The target is RNA 2',3'-cyclic phosphodiesterase from Acidobacteriota.

Target sequence: MAKRMFIAVDLSKEARAAAAGMISAAEQDFPDAKVKWEFPAKLHLTLRFLGPVDDRKVAYVLNAVRTAATFTKLFNITLAGAGVFPNTRRPRVIWLGVREGREELTGLANGLEEALPAEYLQGEHREFSPHCTIGRIKAPESCRKLVHALEDRPFEPVSWTVNEIVLYESVLLPTGSVYSAIERVTLFLG

Starting minibinder sequence: MTLEEYEQIIEEKIARAYRDPEAQRTFLRAVREASNELGGKGDEEAYIELLAKILQREFAKLD

This is the structural model for those sequences.
């Protein structure tokens, strides 16, 4: 059996609440924008999407995750700024950015890429760009005002200490996808 | 060589790799090489033995 998996860093309770507040304000201020906003409980910082992982190879994925975690000390993240991918003319994804902690997240992502079995490295050829996806745009033309306002809309920076990375399973239910932690791996305490 | 001896080799290389970025990259690539070579077939003991052997070979090249 194969499970759909990804590796991520959780938001702190405070960062998740701040992101939820921004999502709520955007829904209220831009009701005509056709965006599928994420549930706050599902917000995270993705390090690597793996796709389907054969049950027999989960242990090798875990070995890679544990090794990358072994070489990373606890570090601070600051969530700050908002933007879109790929660009403001045809935006598809709305994100919150990472200011402090970008190098450490990039180091984790690179370590995973180097340690993971080769079959789980497909589709990731561009630079890793740390971010938290908060919404997916369904109709870009409906979002012009929202996208323009992202530059001026305040999102007060929120900081926390990252002490673990998580191997998640994503299960698609009739009501949407649900994330379940396979294993939480502590970073190096020093 | 025993399983415990292989594990000791791995722990020694972790300690070095933590302080040396080149050794760290070497370690990470050795994990992938061991996983690729076993291809889902080996047990944990086979992985530990293989990883230790790859690490010894690759770390020798750093010196």
């Amino acid at each position: 059996m194969a499970k759909r998996m990804f590796i991520a860093v959780d938001l702190s309770k405070e960062a998740r609440a701040a992101a939820a507040g921004m999502i709520s304000a955007a829904e209220q201020d831009f009701p005509d924008a056709k965006v599928k906003w994420e549930f706050p409980a599902k917000l995270h910082l993705t390090l690597r999407f793996l796709g389907p992982v054969d049950d027999r190879k989960v242990a090798y994925v875990l070995n890679a995750v544990r090794t990358a975690a072994t070489f990373t000390k606890l570090f601070n993240i600051t969530l700050a700024g908002a933007g879109v991918f790929p660009n403001t003319r045809r935006p598809r994804v709305i994100w919150l950015g990472v200011r402090e902690g970008r190098e450490e997240l990039t180091g984790l992502a690179n370590g995973l890429e180097e340690a993971l079995p080769a079959e789980y490295l497909q589709g990731e050829h561009r630079e890793f760009s740390p971010h938290c996806t908060i919404g997916r745009i369904k109709a870009p033309e409906s979002c012009r005002k929202l996208v323009h306002a992202l530059e001026d809309r305040p999102f007060e920076p929120v900081s926390w200490t990252v002490n673990e990375i998580v191997l998640y399973e994503s299960v698609l239910l009739p009501t949407g996808s649900v994330y379940s932690a396979i294993e939480r791996v502590t970073l190096f305490l020093g | 060589m025993t399983l415990e001896e292989y594990e000791q080799i791995i722990e020694e290389k972790i300690a070095r790799a933590y302080r040396d970025p080149e050794a760290q990259r070497t370690f990470l690539r050795a994990v992938r090489e061991a996983s690729n070579e076993l291809g889902g077939k080996g047990d944990e003991e086979a992985y530990i033995e293989l990883l230790a052997k790859i690490l010894q070979r690759e770390f020798a090249k750093l010196d």

All structures and effects described here are computed predictions, not measurements, and real binding may differ.

Round 1 tests Q24W. Predicted outcome: a large loss of affinity against the starting design, which remains the parent sequence until a variant improves on it. Gln24, in binder helix 2, rests against target Phe71, whereas the tryptophan variant cannot be placed reliably on the target. The indole ring may fit this site poorly.

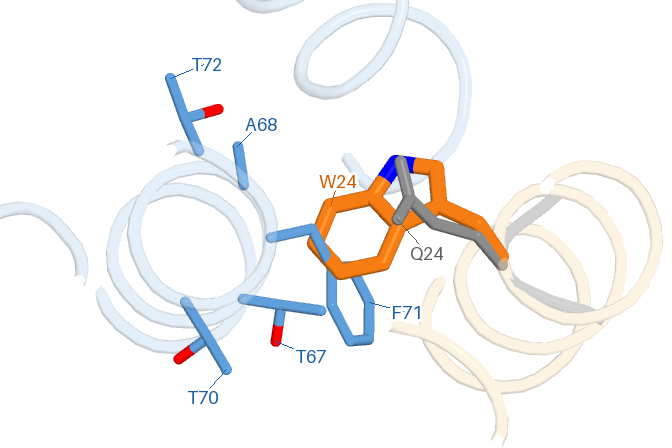
Q24W overlaid on the parent pose, with the old side chain gray, the new one orange, and target residues including Thr67, Thr70 and Phe71 blue. Each close-up shows one of several predicted models, with close polar atoms joined by dashes; the text follows the consensus of the predictions, so the two can differ.

In round 2, the predicted affinity of the E44Q variant comes out far behind that of the parent sequence. Glu44, in binder helix 3, has no persistent target contact, and Gln44 only grazes target Asn63. Elsewhere, binder Arg32 loses its packing against target Leu116. These small changes do not readily explain so large a drop.

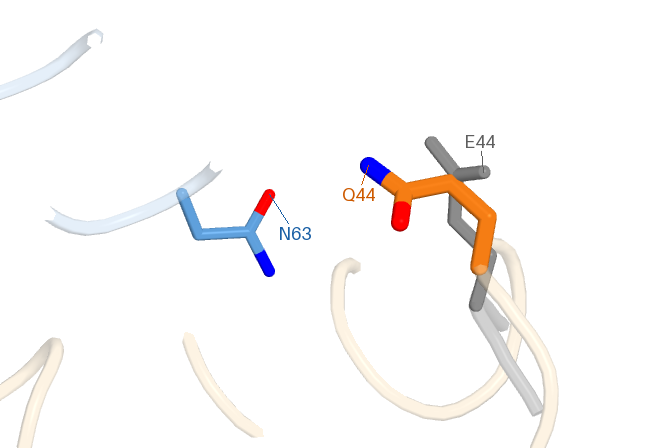
E44Q beside target Asn63.

The expected effect of R29E on binding, in round 3, is a large reduction. Arg29, in binder helix 2, forms a salt bridge with target Glu114, and the variant has no dependable binding mode. Reversing the charge probably turns an attraction into a repulsion.

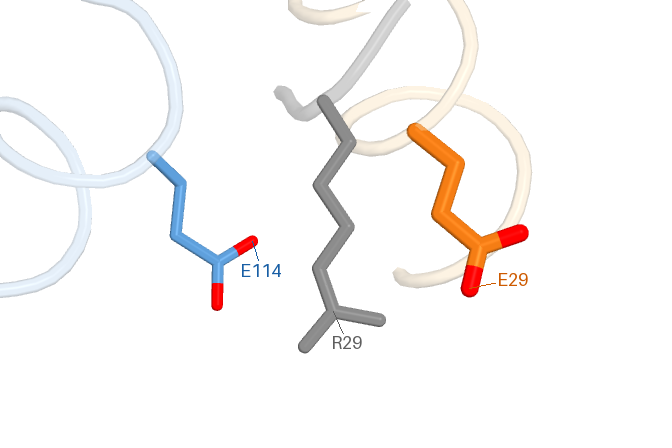
R29E beside target Glu114.

Round 4 tests Q24A. Predicted outcome: a large loss of affinity. Alanine removes most of the side chain that meets target Phe71, and the binder's placement becomes uncertain. A methyl group is probably too short to preserve the contact.

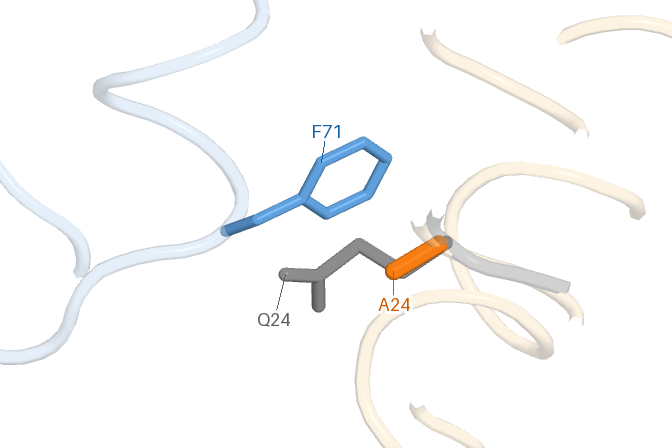
Q24A overlaid on the parent pose, with target Phe71.

In round 5, the modelled affinity of the Q24M variant falls far behind that of the parent sequence. Methionine resembles glutamine in length and often packs well against aromatic rings such as target Phe71, yet no well-defined complex emerges. Larger, smaller and similarly sized replacements all lose, suggesting that glutamine's polar amide matters as well as its shape.

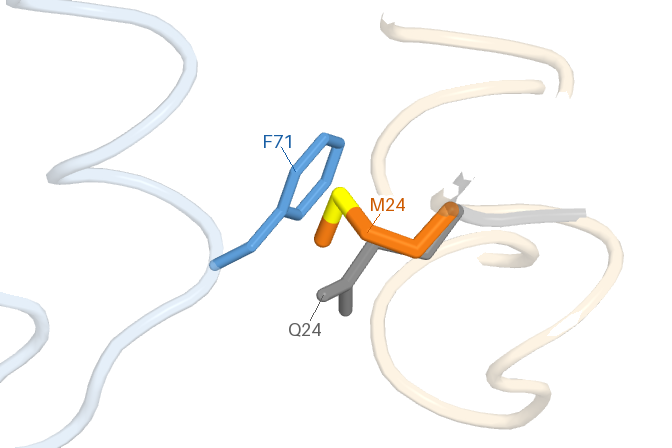
Q24M overlaid on the parent pose, with target Phe71.

The computed effect of L28V on binding, in round 6, is a large reduction. Leu28, in binder helix 2, sits among target Thr67, Phe71, Gly111, Glu114 and Ala115, bridging two helical segments. The variant has no reliable placement, perhaps because the shorter, β-branched valine cannot span this patch.

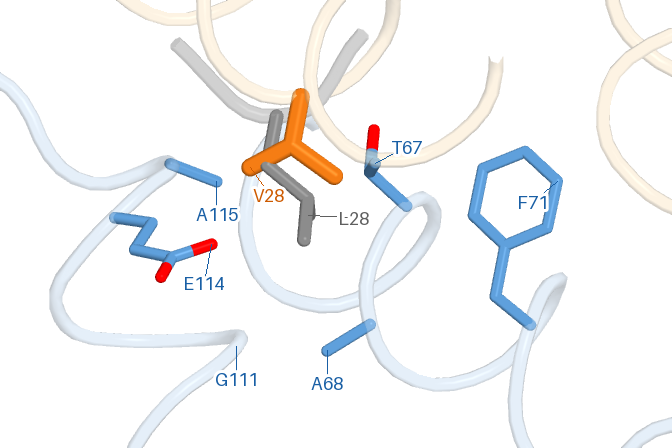
L28V among target Thr67, Phe71, Gly111, Glu114 and Ala115.

Round 7 tests R29K. Predicted outcome: a loss of affinity, though a smaller one than with R29E. Lysine keeps the positive charge, but the salt bridge to target Glu114 dwindles to a marginal contact. The pairing appears to depend on arginine's reach and its broad guanidinium group, beyond charge alone.

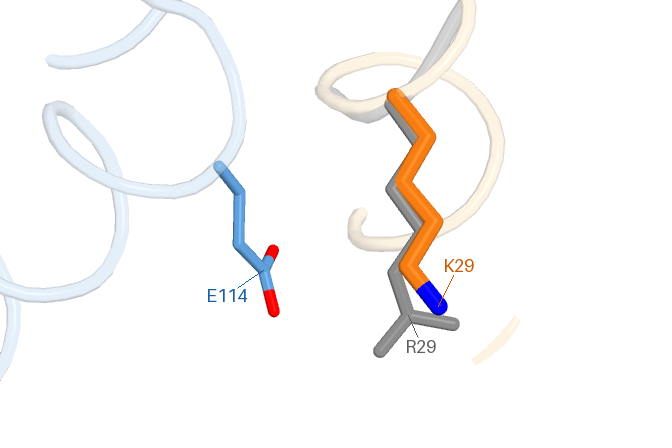
R29K beside target Glu114.

In round 8, the predicted affinity of the L28M variant comes out far behind that of the parent sequence. The leucine contacts between target Phe71 and Ala115 give way to a poorly defined complex. Methionine is also hydrophobic, so the site seems to select for leucine's branched shape over a flexible, linear chain.

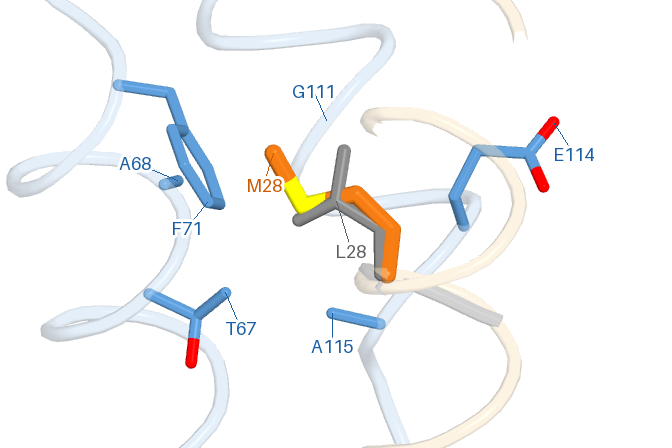
L28M among target Thr67, Phe71, Gly111, Glu114 and Ala115.

The expected effect of L28K on binding, in round 9, is a large reduction. The variant does not settle into a clear position on the target. Although target Glu114 is nearby, burying a charged amine where leucine meets target Phe71 and Ala115 probably costs too much in lost hydration.

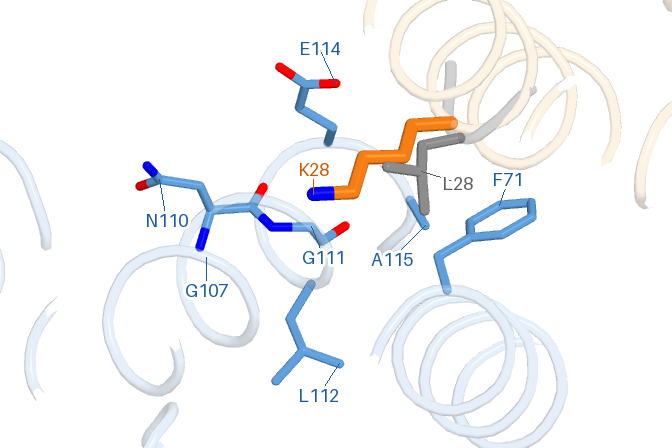
L28K overlaid on the parent pose, with target Phe71, Asn110, Gly111, Glu114 and Ala115.

Round 10 tests A17V. Predicted outcome: a large loss of affinity. Ala17, in binder helix 1, sets its methyl group against target Phe71, and with valine the arrangement of the complex becomes uncertain. The added bulk may crowd the ring or the binder's own neighbouring side chains.

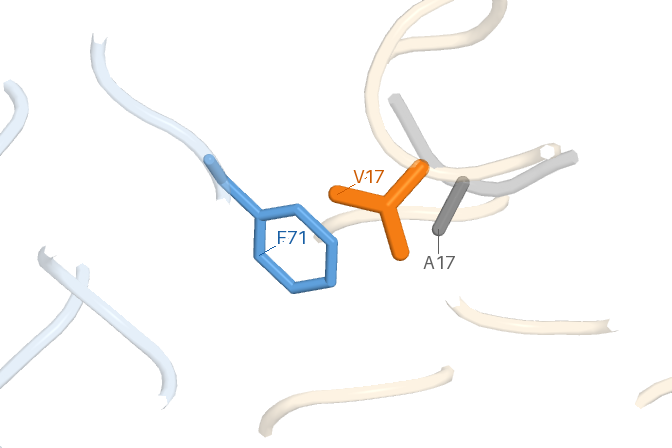
A17V overlaid on the parent pose, with target Phe71.

In round 11, the computed affinity of the A17I variant trails that of the parent sequence by a wide margin. No trustworthy geometry replaces the alanine contact with target Phe71. Isoleucine is β-branched like valine and larger still, which supports the inference that room is limited here.

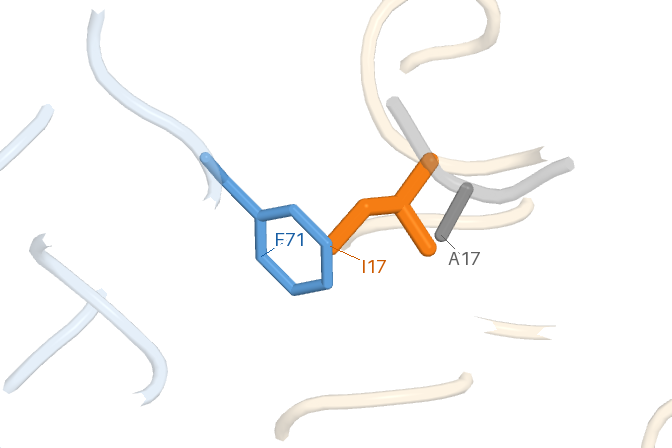
A17I overlaid on the parent pose, with target Phe71.

The predicted effect of G40F on binding, in round 12, is an improvement. Gly40, in the binder loop between helices 2 and 3, only brushes target Arg56, Lys57 and Tyr60, whereas Phe40 lies against target Asp54, Arg56 and Lys57. The backbone of binder Gly39 also gains a hydrogen bond to target Tyr60, while binder Arg32 loses one to the backbone of target Glu114. Arginine and lysine have long aliphatic stems that can support an aromatic ring, and the new loop contacts plausibly outweigh the lost bond. The G40F variant becomes the parent sequence.

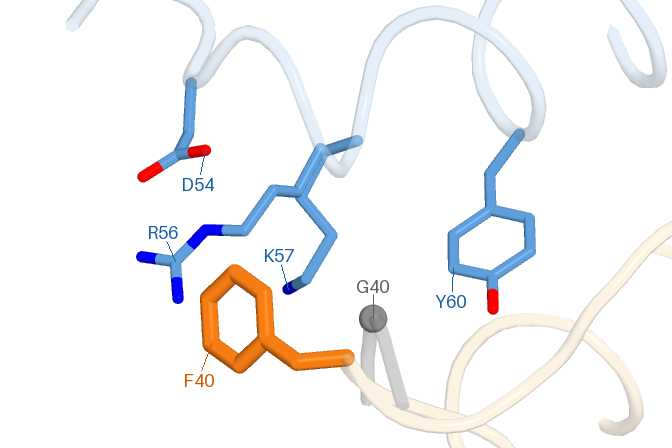
G40F with target Asp54, Arg56, Lys57 and Tyr60.

Round 13 tests L28N. Predicted outcome: a large loss of affinity against the new parent sequence. Asparagine is short and polar, probably a poor match for the surface that leucine covers around target Phe71 and Ala115. As with valine, methionine and lysine, the binding mode is unresolved.

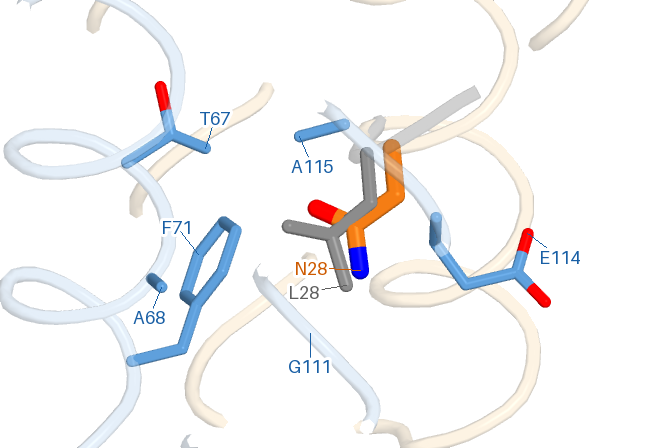
L28N overlaid on the parent pose, with target Thr67, Phe71, Gly111, Glu114 and Ala115.

In round 14, the modelled affinity of the S35I variant comes out far behind that of the parent sequence. Ser35, in binder helix 2, lies against target Tyr60, and the variant lacks a convincing fit to the target. Isoleucine may be too bulky for this close approach, and the parent sequence keeps its serine.

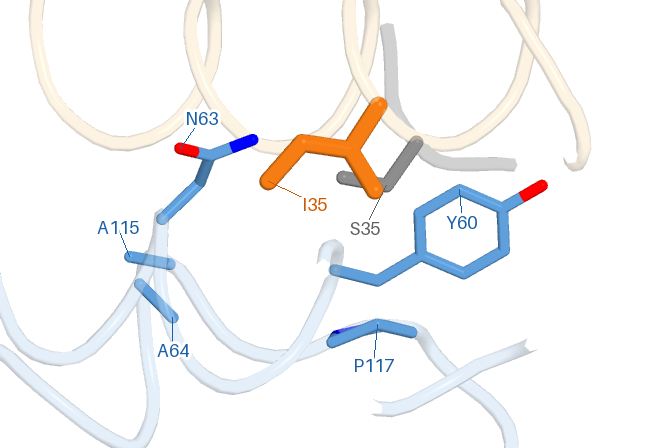
S35I with target Tyr60, Asn63, Ala64, Ala115 and Pro117.

The expected effect of A17G on binding, in round 15, is an improvement. Removing the methyl group leaves only a faint contact with target Phe71, so the contacts alone do not explain the gain. Together with the valine and isoleucine results, it suggests that clearance matters more here than packing, despite glycine's usual cost to helix stability. G40F+A17G becomes the parent sequence.

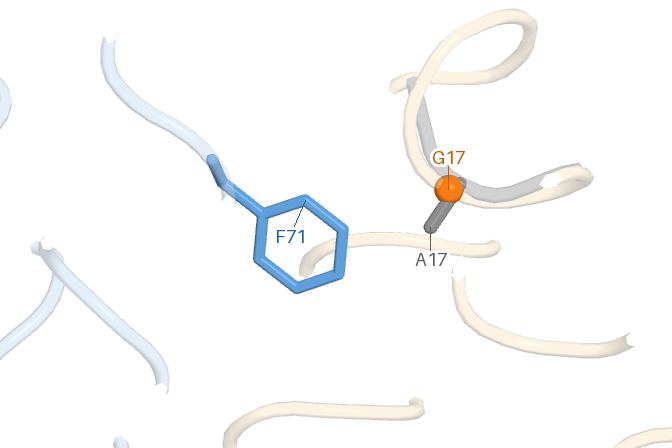
A17G beside target Phe71.

Round 16 tests Y18R. Predicted outcome: a gain of affinity. In the parent sequence, Tyr18 of binder helix 1 hydrogen-bonds to the backbone of target Thr70 and rests against target Thr70, Phe71 and Phe188. Arg18 keeps the backbone bond and the contacts with both phenylalanines, and trades the packing against Thr70 for a hydrogen bond to its side chain. Its aliphatic stem probably stands in for the tyrosine ring while its guanidinium group supplies additional donors. The replacement is retained.

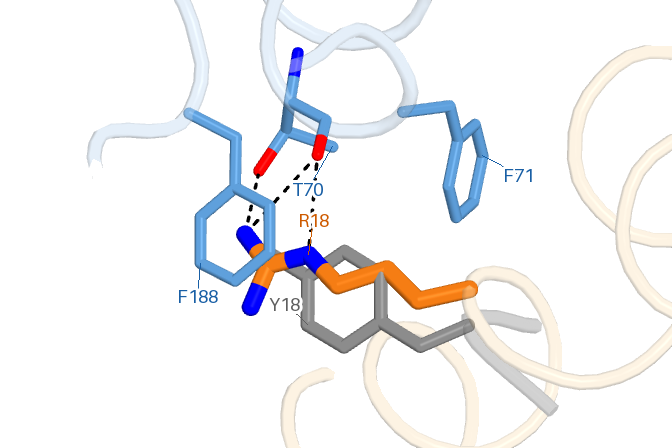
Y18R with target Thr70, Phe71 and Phe188.

The best design overall is A17G+Y18R+G40F. Its predicted binding is far better than that of the starting design, and its interface is modelled with confidence.

Final sequence: MTLEEYEQIIEEKIARGRRDPEAQRTFLRAVREASNELGFKGDEEAYIELLAKILQREFAKLD

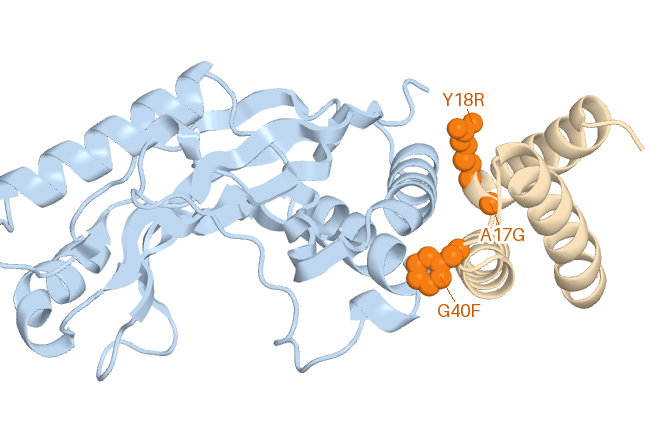
The whole final complex, with the target pale blue, the binder pale orange and the side chains that differ from the start shown as orange spheres.

The predictions favor a binder that lays helix 2 across target Thr67, Phe71, Glu114 and Ala115. On that helix they prefer leucine at position 28 to bridge the target helices, glutamine at 24 against target Phe71, arginine at 29 to pair with target Glu114, and a small serine at 35 beside target Tyr60. Binder Phe27, Val31, Arg32 and Tyr47 also carry the interface, although replacements there are untested. On either side of this core, the predictions favor glycine at binder position 17, arginine at 18 to combine packing with hydrogen bonds to target Thr70, and phenylalanine at 40 against target Asp54, Arg56 and Lys57. They disfavor bulky, β-branched side chains at binder positions 17 and 35, lysine or glutamate at 29, and every tested replacement at 24 and 28, including conservative ones. They also favor keeping binder Glu44 over glutamine, even though it makes no lasting contact with the target.